# Tuning a minibinder against a Methanospirillum toxin

The starting design is a 94-residue minibinder set against the cytotoxic translational repressor of a toxin-antitoxin stability system from Methanospirillum.

Target: MKVEVEIKACNFVKELPIKGRRIILKQLRRLEEPFLVSEIEKIGHDVYRLHIGRTYTVFFMIYPEGDLVRVTDILPIKTAHKRYNRFA

Starting design: PSPKFRSLARAIERQAVAGVANGGSLAIPLPEILMIAAMTPREKRESIAFLRRLLARLEAAVREYERRGDTRSEAYLTTRNKARAVAAFINLAQ

Folding the sequences together gives this model.
């Protein structure tokens, strides 16, 4: 599937040290075949997350009709817990 | 400008148009993000120089639309989104 990254998630990746940036980009390539990634969690209607180690969380949507994965946010796990905390 | 930079500019334009049509936020395709991450410092400087010239043209067009009061048309919104996407690519390449 095609993978696109929203601007705010691009900005998060850019501000990381080069080691963290490389790790995240490698993990984002796995989302080209999202159904092969067993650690993906569905968290809402068409909304999914992928934890990268114990450090980052990637939020994304899958649009099968458009052959598209859209990465909407990338956050530190600590920050993601604050935002994911509604009714979870 | 190199073929890589022209391909990048065309990808930006496609995403800006798709964003307007879908009403969604702008996004950058992963292949272009990976390409920028793999660029040499010289390639980055050349890409930024090219994108800054493109941005200046797009910003001038946006100002002309706004001067005429044309702020709701698809042409205006597409041009504005292109400018925003180009600015995001410049920031990513720096």
């Amino acid at each position: 599937m095609k993978v696109e990254v929203e601007i705010k998630a691009c900005n998060f990746v850019k501000e990381l040290p080069i080691k963290g940036r490389r790790i995240i980009l490698k993990q984002l390539r796995r989302l080209e075949e999202p159904f092969l990634v067993s650690e993906i969690e569905k968290i809402g209607h068409d909304v999914y997350r992928l934890h990268i180690g114990r450090t980052y969380t990637v939020f994304f949507m899958i649009y099968p009709e458009g052959d598209l994965v859209r990465v909407t946010d990338i956050l530190p796990i600590k920050t993601a817990h604050k935002r994911y905390n509604r009714f979870a | 400008p190199s073929p890589k930079f022209r391909s990048l500019a065309r990808a930006i334009e496609r995403q800006a148009v798709a964003g307007v049509a879908n009403g969604g936020s702008l996004a950058i395709p992963l292949p272009e993000i990976l390409m920028i991450a793999a660029m040499t410092p010289r390639e980055k400087r050349e890409s930024i120089a090219f994108l800054r010239r493109l941005l200046a043209r797009l910003e001038a067009a946006v100002r002309e639309y706004e001067r005429r009061g044309d702020t709701r048309s698809e042409a205006y919104l597409t041009t504005r989104n292109k400018a925003r996407a180009v600015a995001a690519f410049i920031n990513l390449a720096q």

The binder's short strand and flanking residues form backbone hydrogen bonds with target Val3, Val5 and Ile7. Its second helix rests against target Leu25, Leu28 and Arg29, while its fourth reaches target Asn11 and Lys14. All structures and binding outcomes here are computed predictions, and none has been measured. Every mutation is in the binder.

## 1. Position 92

What happens when Leu92, in the fourth helix, becomes Tyr?

Predicted binding stays about level, so the starting design remains the running best. Leucine only grazes target Cys10 and Lys14, whereas the larger ring lies against both. Changes elsewhere, including loss of the hydrogen bond from binder Gln15 to target Glu4, may offset this.

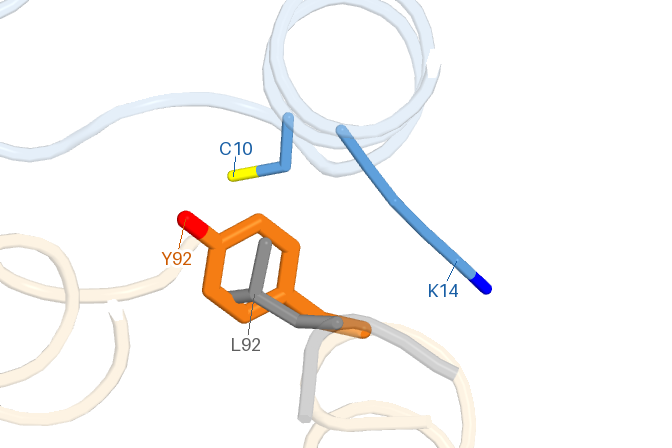
Leu92 to Tyr, with the old side chain gray, the new one orange, and target Cys10 and Lys14 blue. The close-ups each come from a single predicted structure, whose polar contacts are dashed; the text goes by what most predictions agree on, which may be fewer bonds.

## 2. Position 25

How does Ser25 to Arg, in the loop before the strand, fare?

It is a better predicted binder and becomes the running best. Arginine keeps the backbone hydrogen bond to target Arg70 and adds a salt bridge with target Glu6, which plausibly helps in this version of the binder.

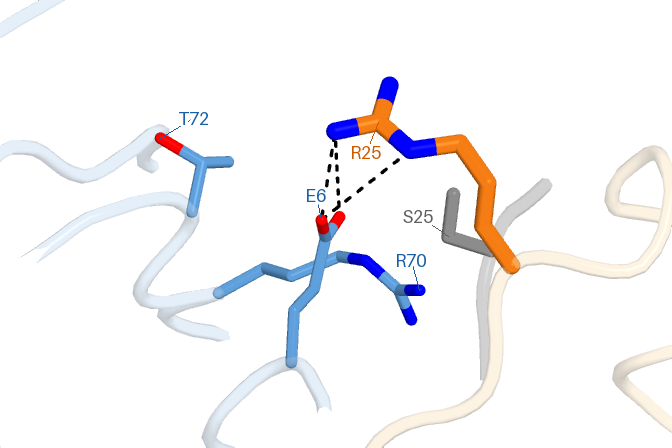
Ser25 to Arg beside target Glu6, Arg70 and Thr72.

## 3. Position 27

What follows from Ala27 to Gln, in the strand?

The candidate scores below the running best. Alanine sits against target Glu4, Val5 and Glu6, and glutamine trades the first of these for target Arg70. Binder Gln15 and Arg25 lose their hydrogen bonds to target Glu4 and Arg70, respectively, suggesting that the longer side chain crowds its neighbours.

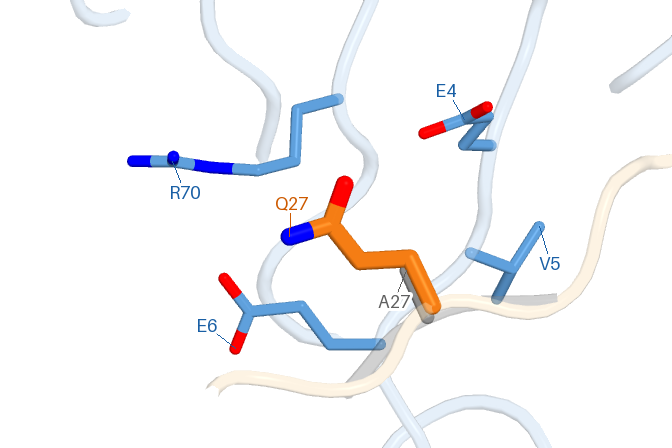
Ala27 to Gln with target Glu4, Val5, Glu6 and Arg70.

## 4. Positions 15 and 25

How do Gln15 to Arg, in the first helix, and Arg25 to Glu, in the loop, work together?

The pair is predicted to diminish binding. Position 15 loses its hydrogen bond to target Glu4, and position 25 gives up its salt bridge with target Glu6, which now shares its charge. Either loss could matter, and this candidate cannot separate them.

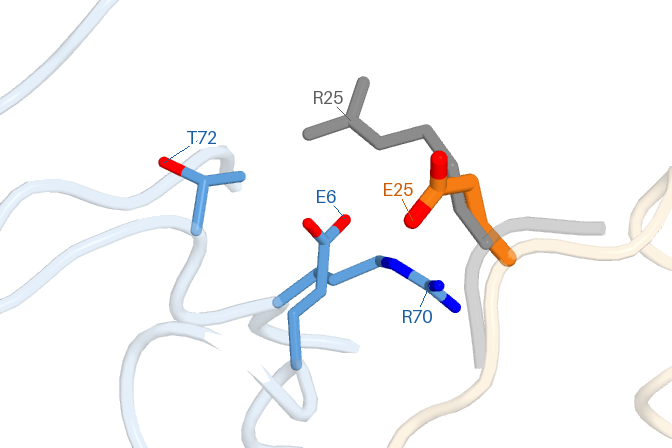
Arg25 to Glu near target Glu6, Arg70 and Thr72.

## 5. Position 27

What does Ala27 to Arg do in the strand?

It underperforms in silico. Arginine gains a salt bridge with target Glu4 but brings positive charge close to target Arg70, whose hydrogen bond to the binder's Arg25 backbone disappears. Bulk and repulsion probably outweigh the new attraction.

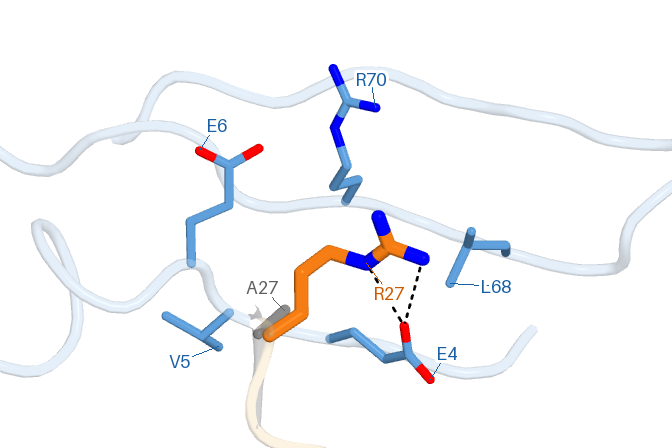
Ala27 to Arg among target Glu4, Val5, Glu6, Leu68 and Arg70.

## 6. Position 27

How does a nonpolar mutation, Ala27 to Leu, compare?

The result is a poorer predicted binder than the running best. Leucine touches target Arg70 in place of target Val5, and backbone hydrogen bonds from binder Arg25 and Leu26 to target Arg70 and Ile7 are lost. Since leucine is uncharged, size looks like the shared problem here.

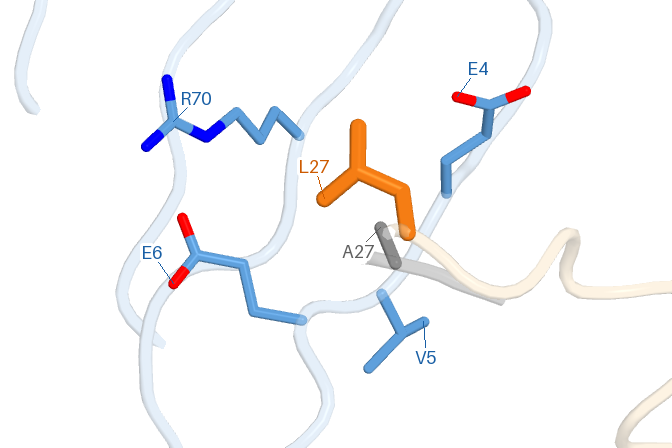
Ala27 to Leu with target Glu4, Val5, Glu6 and Arg70.

## 7. Position 33

What is the effect of Ile33 to Lys, in the second helix?

This candidate scores far below the running best. Isoleucine nestles against target Val5, but the lysine variant cannot be placed reliably on the target, so its contacts are unknown. The cost of burying a charge in a nonpolar patch is a likely cause.

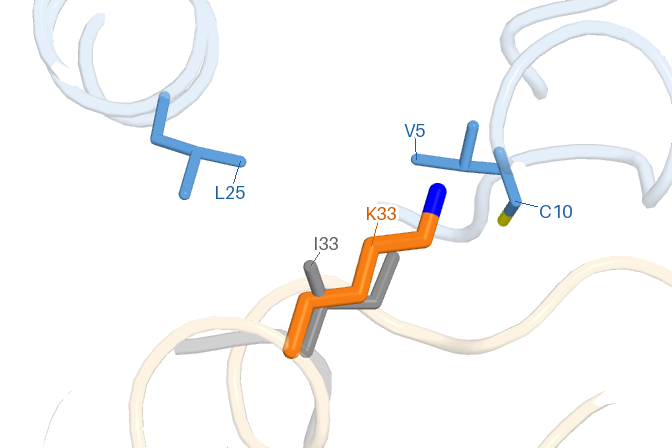
Ile33 to Lys, overlaid on the earlier design's pose, with target Val5, Cys10 and Leu25.

## 8. Position 28

Where does Ile28 to His, in the strand, rank?

It scores below the running best. Histidine preserves the backbone pairing with target Val5 and the contact with target Cys10, but no longer reaches target Ile7, and neither does binder Ala88. A flat, polar ring seems to fill this hydrophobic spot less well.

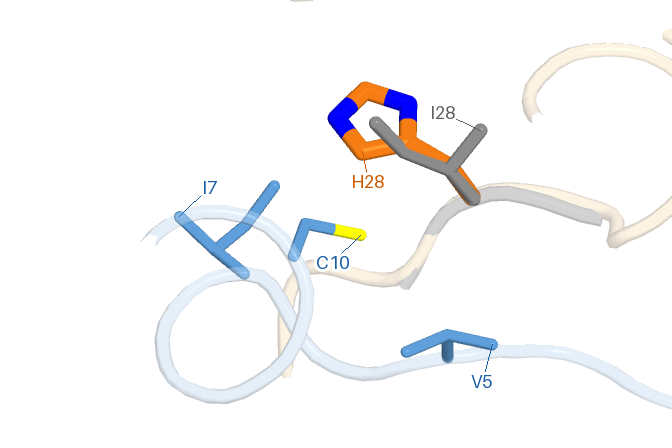
Ile28 to His beside target Val5, Ile7 and Cys10.

## 9. Position 22

What comes of Asn22 to Trp, in the first helix?

Predicted binding hardly moves, and asparagine stays. It only brushes target Arg70, while tryptophan spreads over target Tyr63 and Arg70. The added contact brings no evident benefit.

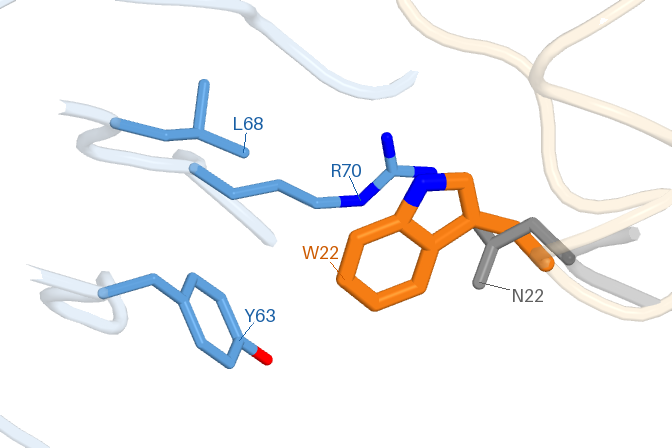
Asn22 to Trp near target Tyr63, Leu68 and Arg70.

## 10. Positions 58 and 77

How do Leu58 to Tyr, in the third helix, and Leu77 to Gln, in the fourth, work together?

They outperform the running best in silico, and both are carried forward. Neither position holds a steady contact with the target before or after, so the contacts do not explain the gain. An effect on the binder's own fold is possible, but neither mutation can be credited alone.

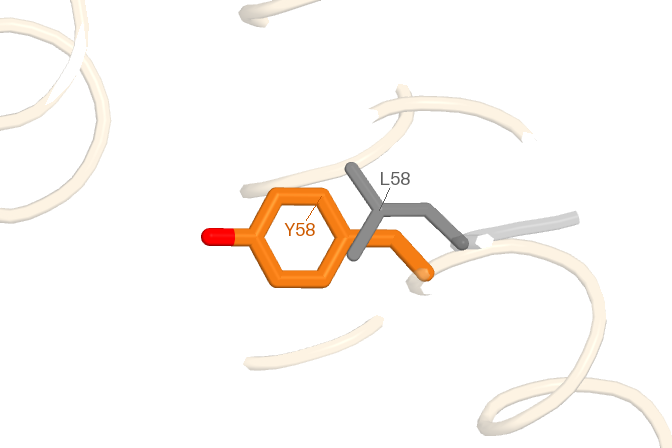
Leu58 to Tyr, with no target residue close enough to draw.

## 11. Position 27

What does Ala27 to Glu do in the strand?

It is predicted to diminish binding sharply. Glutamate forms a salt bridge with target Arg70, but places negative charge beside target Glu4 and Glu6, where alanine is neutral. Binder Arg25 also loses its backbone hydrogen bond to target Arg70. Repulsion probably compounds the crowding.

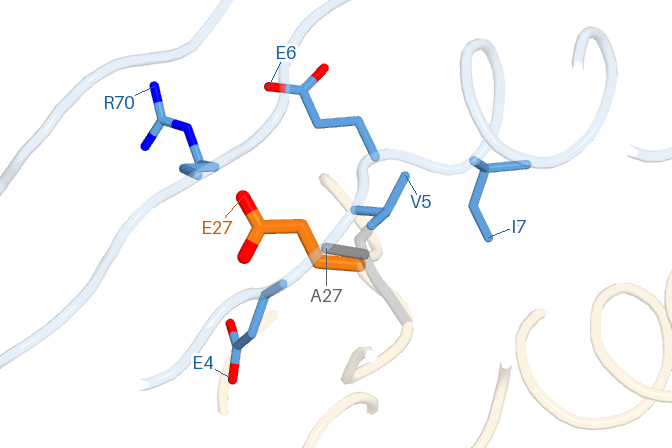
Ala27 to Glu among target Glu4, Val5, Glu6, Ile7 and Arg70.

## 12. Position 88

How does Ala88 to Leu, in the fourth helix, fare?

It is a far poorer predicted binder. Both side chains rest against target Ile7, so the contacts offer no explanation. There may simply be too little room for leucine.

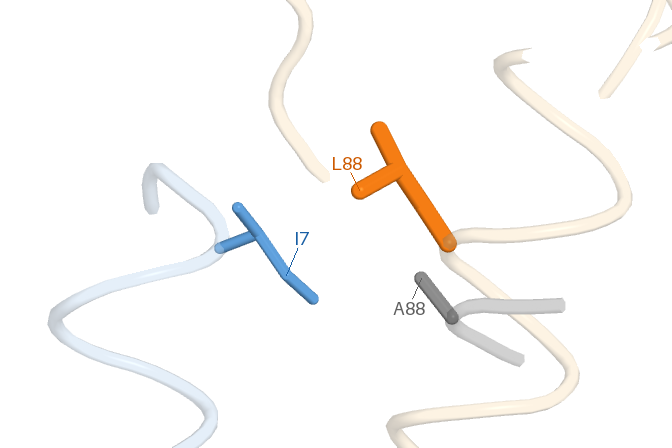
Ala88 to Leu beside target Ile7.

## 13. Position 85

How does Ala85 to Leu, a turn earlier in that helix, fare?

This mutation is predicted to boost binding greatly, giving a new running best. Neither residue steadily touches the target. Elsewhere, binder Ile33 gains contact with target Cys10, while binder Ala27 loses it with target Val5. These small shifts do not clearly account for the gain, though leucine may improve packing within the binder.

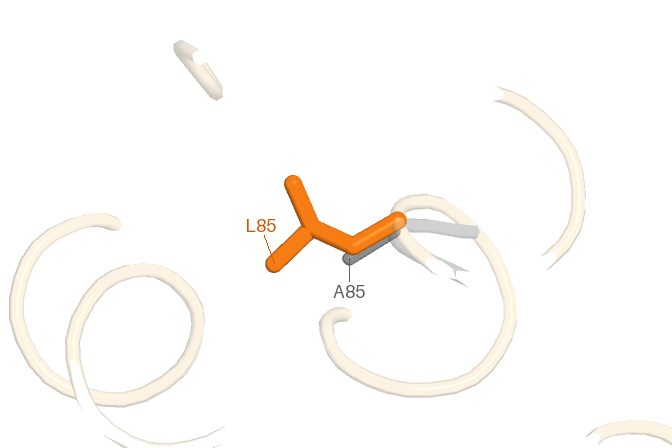
Ala85 to Leu, with no target residue near enough to show.

## 14. Position 25

What happens if Arg25, in the loop, now returns to Ser?

The two score about the same, and arginine is retained. Serine gives up the salt bridge but forms hydrogen bonds with target Glu6 and Arg70, while keeping the backbone bond. These may compensate, so arginine's earlier advantage seems to depend on the rest of the binder.

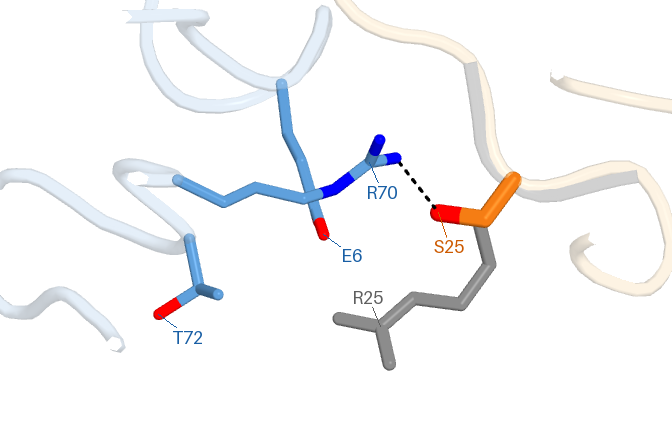
Arg25 to Ser with target Glu6, Arg70 and Thr72.

## 15. Position 91

What follows from Asn91 to Gln, in the fourth helix?

Predicted binding is essentially unchanged, and the running best stands. The longer amide exchanges a hydrogen bond to target Asn11 for packing against target Lys14, apparently an even trade.

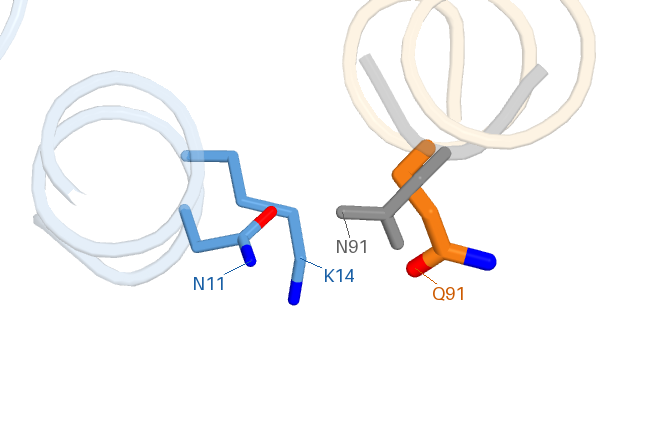
Asn91 to Gln beside target Asn11 and Lys14.

## 16. Positions 26 and 29

How do Leu26 to Met, in the loop, and Pro29 to Arg, in the strand, work together?

The pair underperforms in silico and is dropped. Methionine keeps leucine's backbone bond and packing with target Ile7. Proline only skims target Val3 and Glu4, whereas arginine forms a salt bridge with target Glu4 but approaches target Lys2. Repulsion or added flexibility could be responsible, and neither mutation is isolated.

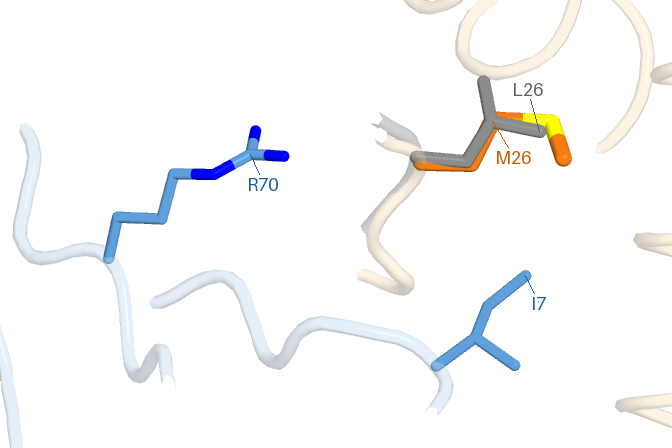
Leu26 to Met near target Ile7 and Arg70.

## What the target wants

The best design overall is candidate 13, a far better predicted binder than the start. It carries Ser25 to Arg, Leu58 to Tyr, Leu77 to Gln and Ala85 to Leu, and its interface is modelled with confidence.

Final design: PSPKFRSLARAIERQAVAGVANGGRLAIPLPEILMIAAMTPREKRESIAFLRRLLARYEAAVREYERRGDTRSEAYQTTRNKARLVAAFINLAQ

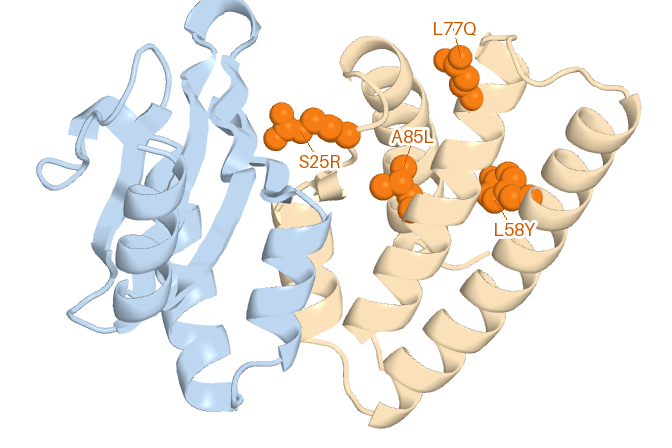
The final complex, with the target pale blue, the binder pale orange and side chains that differ from the start as orange spheres.

The predictions favor backbone pairing through binder positions 26, 28 and 30, supported by nonpolar side chains at Leu26, Ile28, Leu30, Ile33 and Leu34. Around this core, binder Gln15 and Asn91 supply hydrogen bonds, although glutamine serves about as well at 91, and either arginine or serine at 25 can engage target Glu6. Away from the target, they favor binder Leu85 and the combination of Tyr58 and Gln77.

They also favor keeping alanine at binder positions 27 and 88. The changes to avoid are added bulk at either site, especially an acidic side chain at 27, and polar or charged replacements for Ile28 and Ile33.